# Substitutions in an antibody Fv directed at CutA

A lysine projects from a helix of the bacterial cation tolerance protein CutA and forms a salt bridge with the starting antibody Fv. The structures and binding effects described here are predictions from modelled interfaces, not measurements.

Target sequence: MENRPIIVFITAPSNEIGKKIATTLVEGKLAACVNILGPVSSIYAWEGKICDDEEVLLIAKSRSGLFENQLIPAVKAIHPYEIPEIIALPVAMGLNSYLDWVLRETETDITGSPGE

Starting Fv: VH: EVQLVESGGGLVQPGGSLRLSCAASGFNLGDYIMNWVRQAPGKGLEWVGEIIDVPNVTTTHYAESVKGRFTISRDDSKNSLYLQMNSLKTEDTAVYYCARQVEITNSRGLKHFYFDPWGQGTTVTVSS VL: DIVMTQTPLSLSVTPGQPASISCKSSQSLTAASGNIVLNWVLQKPGQSPQRLIYEGSNRFSGVPDRFSGSGSGTDFTLKISRVEAEDVGVYYCMQFSFYDTFGQGTKLEIK

Modelled complex:
Amino acid sequence: MENRPIIVFITAPSNEIGKKIATTLVEGKLAACVNILGPVSSIYAWEGKICDDEEVLLIAKSRSGLFENQLIPAVKAIHPYEIPEIIALPVAMGLNSYLDWVLRETETDITGSPGE
Amino acid sequence: EVQLVESGGGLVQPGGSLRLSCAASGFNLGDYIMNWVRQAPGKGLEWVGEIIDVPNVTTTHYAESVKGRFTISRDDSKNSLYLQMNSLKTEDTAVYYCARQVEITNSRGLKHFYFDPWGQGTTVTVSS
Amino acid sequence: DIVMTQTPLSLSVTPGQPASISCKSSQSLTAASGNIVLNWVLQKPGQSPQRLIYEGSNRFSGVPDRFSGSGSGTDFTLKISRVEAEDVGVYYCMQFSFYDTFGQGTKLEIK
Repeated sequence: MENRPIIVFITAPSNEIGKKIATTLVEGKLAACVNILGPVSSIYAWEGKICDDEEVLLIAKSRSGLFENQLIPAVKAIHPYEIPEIIALPVAMGLNSYLDWVLRETETDITGSPGE
Repeated sequence: EVQLVESGGGLVQPGGSLRLSCAASGFNLGDYIMNWVRQAPGKGLEWVGEIIDVPNVTTTHYAESVKGRFTISRDDSKNSLYLQMNSLKTEDTAVYYCARQVEITNSRGLKHFYFDPWGQGTTVTVSS
Repeated sequence: DIVMTQTPLSLSVTPGQPASISCKSSQSLTAASGNIVLNWVLQKPGQSPQRLIYEGSNRFSGVPDRFSGSGSGTDFTLKISRVEAEDVGVYYCMQFSFYDTFGQGTKLEIK
């Protein structure tokens, strides 16, 4: 609801796909920064079997107002999973200058008003 | 039916500019990731770049060989895709194809992407 | 970028004989959950490229069953069990990751 900084977790099946998602989010101003961590082991149950897949984890810094209608569709458009992991946490506290930077880098177009 | 038709190819000198067009019919171009692929004379296929559209956001990706020189754009009102090529080099001589990226989702919820259709291509020659 | 290497680059086959084309990638094309991000594309003489095989082994509608794809990880193969005159053209493997890339192509000719 409010436009606050959020941390978004996204799991991707390879480093190259992770880079595509990260680049898409940053170039589209849907995230200020994306860390790509990997390899990670993803352990889950599927069809009666415990799977252990090697994936990467993306940690994106974004704003809450973009999550539902811009960030999620952008990731879904290129993610090879029909139901990808895209989850967010609010930032409870942080260095104010860093959080201000996150909000500036994820601002939507502001028509006609400098610094607005 | 579903078609893509490229145009705007021609002869241009090194350092020049050219704008290619790709007209889509039978589908809404804005519903798909669109791609440019080129083929130099006697050579194989080389991916050039893509344009990804989501509500209120457009993102493009480019092959390293053209990054900074080529720009992909689209016009939804004309159902058309564009490739603006600046600072052209002799190595950019090729047939340029546009291609629609589509997906198949299997029963496990995994998406697979492929190109369909491809256009017929338009020829760009960069020569003195 | 993921480098795709095809062998052979040219293949000359007597009609009715089999053909086999190899494609090797610099990184695994088998994603988590077993999804294979590898396609085969055919370009017949004087034509635009056309779809042939998706996800490593699945034929598109209208592709004859003499075409088969196999492989996983970094090693993939396209086989034609009995080559016909209409099969002439250049075959490309292609991957869909960040920067889509193609193999160099394998030109199939009739002897």

Binder residues are marked HC (heavy chain) or LC (light chain), and unmarked residues belong to CutA. Numbering is sequential along each chain. The lysine is Lys20, and its partner is HC Glu50.

## 1. LC Phe98Glu

The LC Phe98Glu variant is predicted to perform far worse than the starting design, which remains the current lead. In CDR-L3, LC Phe98 lies against Lys19, Lys20 and Thr23. The variant cannot be placed reliably on CutA, so its contacts are unknown, but a complementary charge seems a poor replacement for a ring against the lysines' hydrocarbon stems.

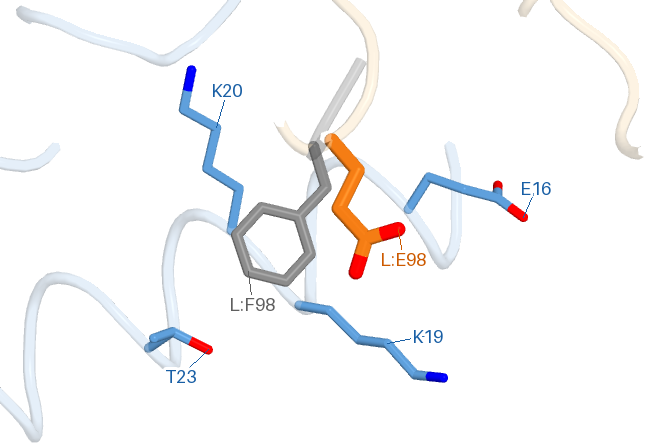
LC Phe98Glu beside Lys19, Lys20 and Thr23, with the old side chain gray, the new one orange and target residues blue. Each close-up shows one of several predicted models, with close polar atoms joined by dashes; only those that persist from model to model count as bonds in the text.

## 2. LC Ser33Arg

LC Ser33Arg is predicted to make the Fv a much tighter binder, and the variant becomes the current lead. This CDR-L1 position trades a hydrogen bond to Tyr44 for packing against Tyr81, while HC Thr105 loses its hydrogen bond to Glu82. Laying the long arginine against an aromatic ring plausibly outweighs both losses.

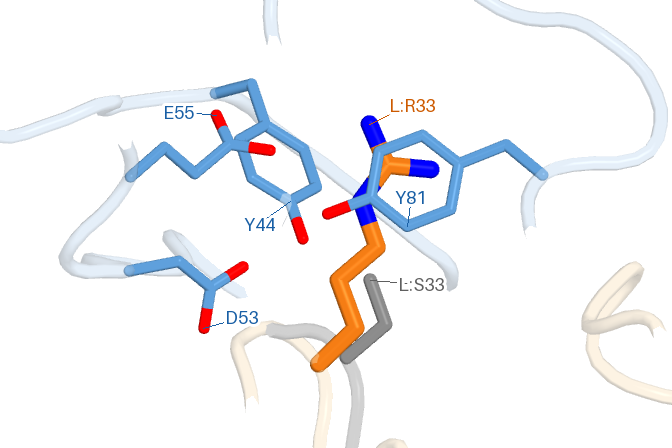
LC Ser33Arg with Tyr44, Asp53, Glu55 and Tyr81.

## 3. LC Phe98Trp

Adding LC Phe98Trp is expected to weaken binding, so phenylalanine stays. Tryptophan still covers Lys19, Lys20 and Thr23 and also reaches Glu16, and HC Pro55 gains a backbone hydrogen bond to Gln70. These contacts do not explain the decline, though the larger ring may fit less comfortably.

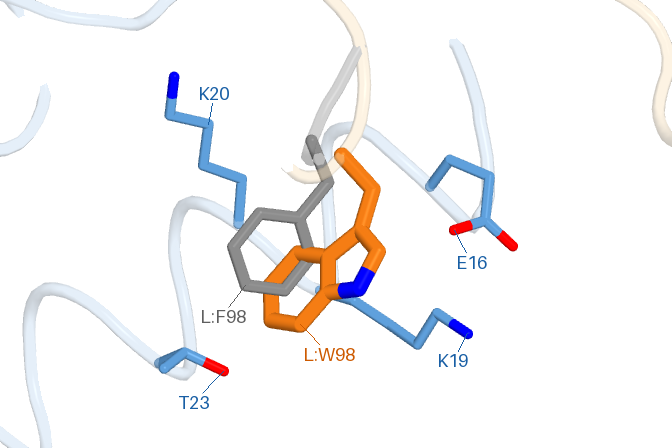
LC Phe98Trp with Glu16, Lys19, Lys20 and Thr23.

## 4. LC Asn35Leu

With LC Asn35Leu, the complex is predicted to form more readily, and the substitution is kept. The CDR-L1 asparagine only grazes Pro13, Ile17 and Pro80, whereas leucine rests against both prolines. A nonpolar side chain probably suits their rings better than an amide does.

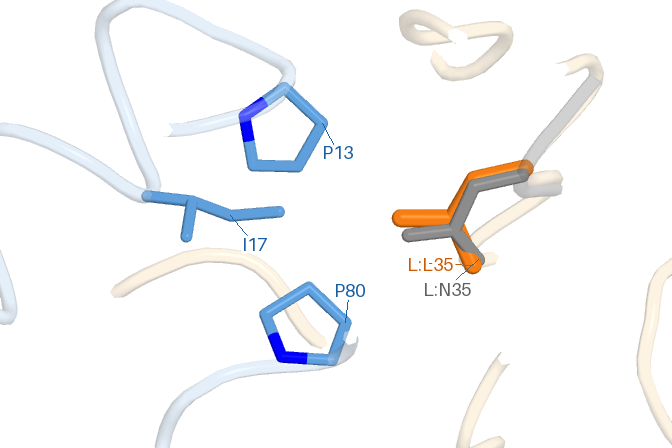
LC Asn35Leu with Pro13, Ile17 and Pro80.

## 5. HC Glu50Asp and Leu110Val; LC Ala31Val and Ser97Arg

This variant is predicted to perform far worse than the current lead and is dropped. HC Asp50 preserves the Lys20 salt bridge, LC Arg97 forms another with Glu16, and LC Val31 adds contact with Ser14. However, the shorter HC Val110 lets go of Tyr81, LC Leu35 loses Pro13, and LC Phe98 loses Thr23. Lost packing may outweigh the new charge pair, although no single substitution can be blamed.

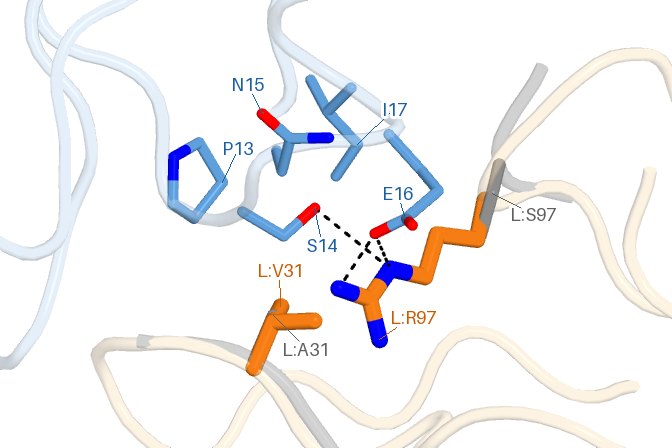
LC Ser97Arg and LC Ala31Val with Pro13, Ser14 and Glu16.

## 6. HC Ile52His, Pro55Ala, Val57Pro and Lys111Gln

Together these substitutions are expected to give a looser binder, and the current lead stands. In CDR-H2, HC His52 only brushes Ile78, HC Ala55 remains peripheral, and HC Pro57 gives up Leu30 and Gln70. In CDR-H3, HC Gln111 keeps most of the lysine's contacts but not its hydrogen bond to the Lys76 backbone. Gains elsewhere, including a hydrogen bond from HC His61 to Glu27, apparently fail to compensate.

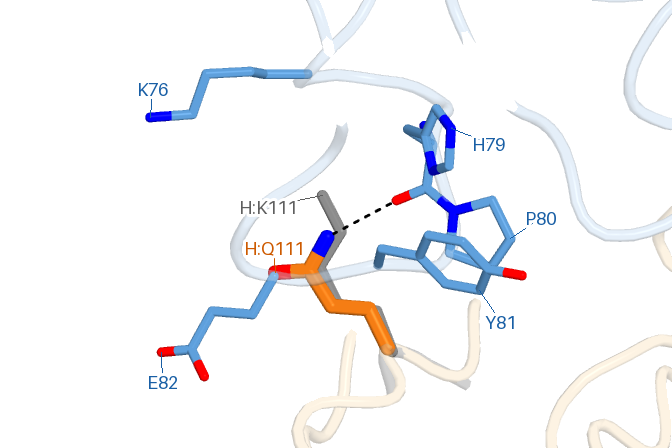
HC Lys111Gln with Lys76, His79, Pro80, Tyr81 and Glu82.

## 7. HC Pro55Ala and Asn56Gly; LC Tyr99Leu and Asp100Val

Adding this set is predicted to tighten binding, and all four substitutions enter the current lead. HC Ala55 settles against Pro73, where proline only skimmed Asn69 and Gln70. HC Gly56 stays marginal, and neither LC position holds a lasting target contact before or after. HC Thr59 gains Glu27 while HC Ile52 loses Ile78. CDR-H2 may sit more favorably, but the individual contributions are unresolved.

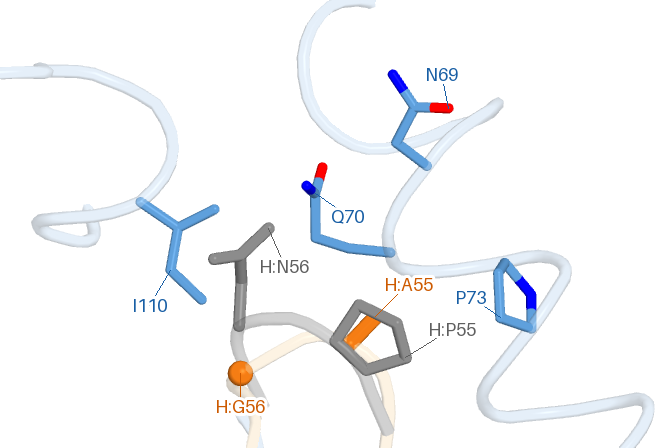
HC Pro55Ala and HC Asn56Gly with Asn69, Gln70, Pro73 and Ile110.

## 8. HC Thr59Arg

With HC Thr59Arg, the complex is expected to form less readily, so threonine is retained. Arginine keeps contact with Thr24 but exchanges Glu27 for Gly28. HC Val57 loses Leu30 and Gln70, and HC His61 loses its Thr24 packing while gaining a hydrogen bond to Glu27. The bulkier side chain may displace its neighbors.

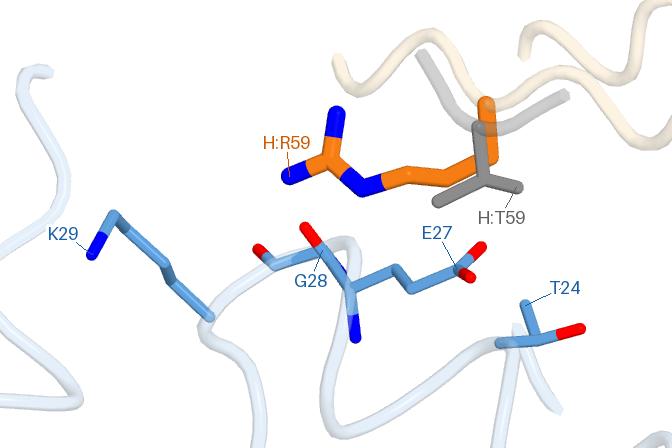
HC Thr59Arg with Thr24, Glu27, Gly28 and Lys29.

## 9. HC Lys111Val; LC Arg33Phe, Ser97Met and Phe98Gln

The modelled variant performs far worse than the current lead and is set aside. HC Val111 cannot make lysine's side-chain hydrogen bonds to the Lys76 and His79 backbone. LC Phe33 packs broadly but lacks the Glu55 salt bridge and Tyr81 hydrogen bond that arginine makes in the current lead. LC Met97 adds Ile17, while LC Gln98 leaves Lys19, Lys20 and Thr23 for Glu16. Any of these losses could contribute.

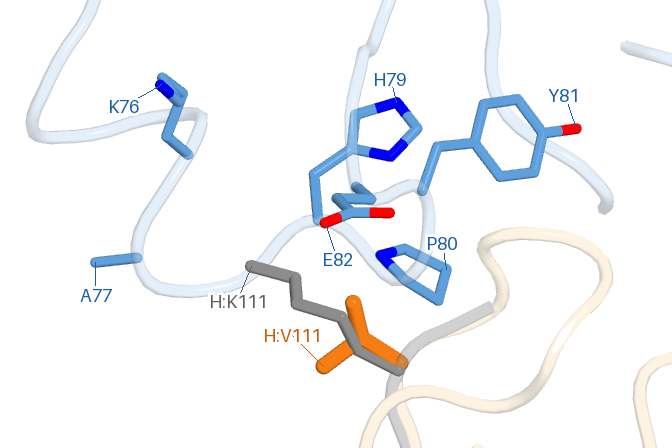
HC Lys111Val with Lys76, His79, Pro80, Tyr81 and Glu82.

## 10. LC Leu35Val

LC Leu35Val is predicted to make the binder neither tighter nor looser, and leucine stays. Valine maintains packing against Pro13 and Pro80 and adds Tyr81, suggesting that either aliphatic side chain serves this patch.

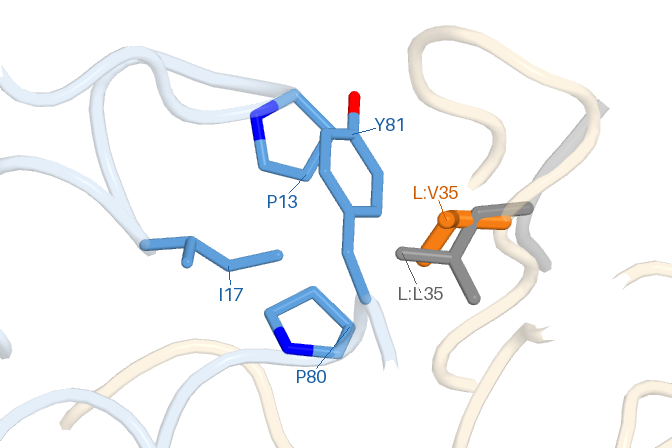
LC Leu35Val with Pro13, Ile17, Pro80 and Tyr81.

## 11. HC Ala55Leu and Lys111Leu; LC Ser97Lys and Phe98Trp

Adding these substitutions is expected to make binding much weaker, and none is kept. HC Leu55 still meets Pro73, and LC Lys97 gains a salt bridge to Glu16. HC Leu111 preserves lysine's packing but loses the hydrogen bonds to Lys76 and His79, while LC Trp98 misses Thr23. Tryptophan is unfavorable alone in trial 3, and the missing hydrogen bonds may add to its cost.

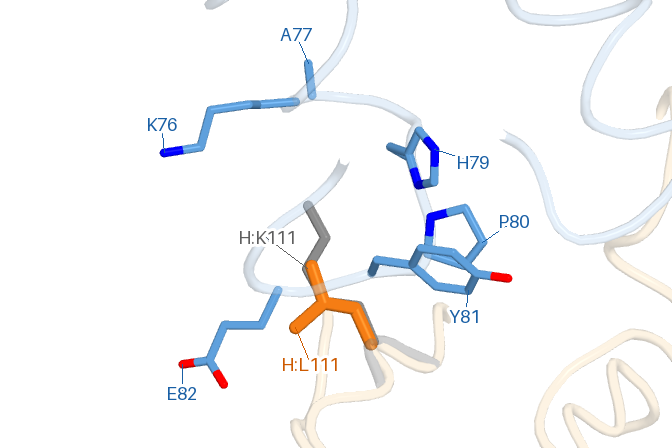
HC Lys111Leu with Lys76, His79, Pro80, Tyr81 and Glu82.

## 12. LC Phe98Leu

With LC Phe98Leu, the complex is predicted to form less readily, leaving the current lead unchanged. Leucine holds Lys19 and Lys20 but not Thr23, which instead forms a hydrogen bond with HC His61. LC Ser97 also loses Glu16. A branched side chain probably covers this helix less well than a flat ring.

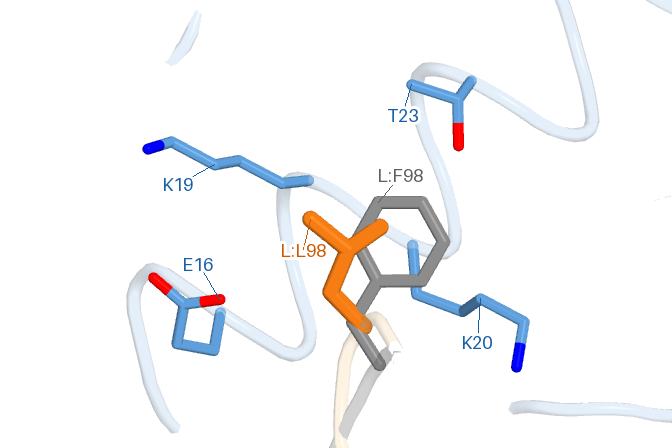
LC Phe98Leu with Glu16, Lys19, Lys20 and Thr23.

## 13. LC Val100Thr

The LC Val100Thr variant is predicted to perform on par with the current lead, which keeps valine. Neither residue engages CutA consistently, in keeping with a neutral exchange between similarly shaped side chains.

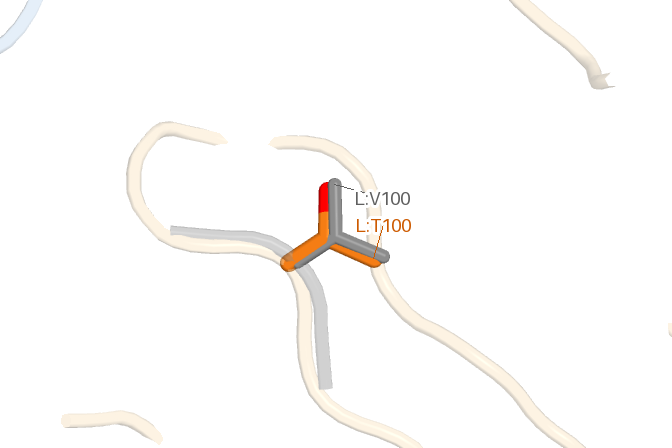
LC Val100Thr, with no target residue near enough to be drawn.

## 14. LC Phe98Tyr

LC Phe98Tyr leaves computed binding about as tight as before and is not carried forward. Tyrosine preserves packing against Lys19, Lys20 and Thr23, reaches Glu16 and forms a hydrogen bond with Thr23, while HC Lys111 loses contact with Glu82. The shared six-membered ring appears to matter more than the added hydroxyl.

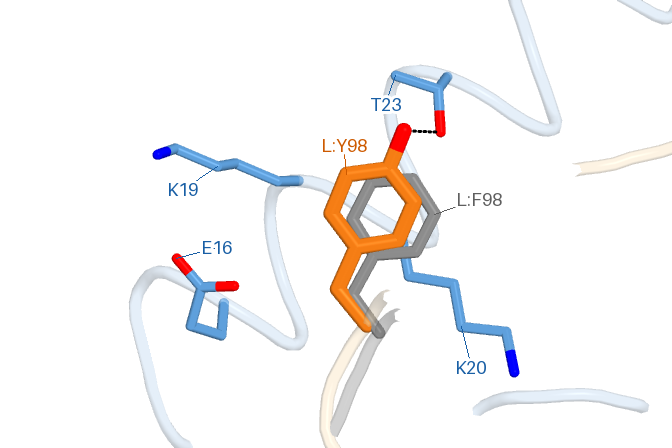
LC Phe98Tyr with Glu16, Lys19, Lys20 and Thr23.

## The final design and the preferences of CutA

The best design overall is the trial 7 variant, which carries HC Pro55Ala and Asn56Gly with LC Ser33Arg, Asn35Leu, Tyr99Leu and Asp100Val. Its interface is modelled with confidence, and it is predicted to bind far better than the starting Fv.

Final Fv: VH: EVQLVESGGGLVQPGGSLRLSCAASGFNLGDYIMNWVRQAPGKGLEWVGEIIDVAGVTTTHYAESVKGRFTISRDDSKNSLYLQMNSLKTEDTAVYYCARQVEITNSRGLKHFYFDPWGQGTTVTVSS VL: DIVMTQTPLSLSVTPGQPASISCKSSQSLTAARGLIVLNWVLQKPGQSPQRLIYEGSNRFSGVPDRFSGSGSGTDFTLKISRVEAEDVGVYYCMQFSFLVTFGQGTKLEIK

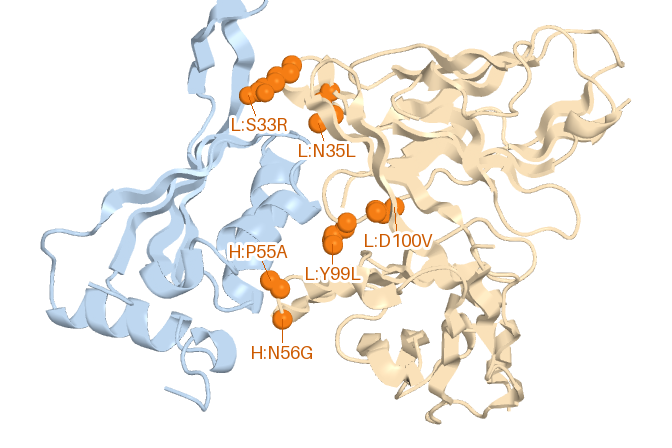
The whole final complex, with CutA pale blue, the Fv pale orange and side chains that differ from the start as orange spheres.

On the light chain, the predictions favor phenylalanine or tyrosine at LC 98 against Lys19, Lys20 and Thr23. They also favor arginine at LC 33 beside Glu55 and Tyr81, and leucine or valine at LC 35 against Pro13 and Pro80.

Heavy-chain preferences are less certain because they rest mostly on combined substitutions. The favored designs keep HC Glu50 paired with Lys20, HC Leu110 against Tyr81, and HC Lys111 bonded to the backbone of Lys76 and His79. Compact CDR-H2 residues, including HC Ala55, Val57 and Thr59, appear to suit the surface around Thr24, Leu30 and Pro73.

The predictions argue against glutamate, leucine or tryptophan at LC 98 and arginine at HC 59. A salt bridge from LC 97 to Glu16 rescues neither variant that has it, which suggests avoiding designs that gain a charge pair while giving up existing packing or hydrogen bonds.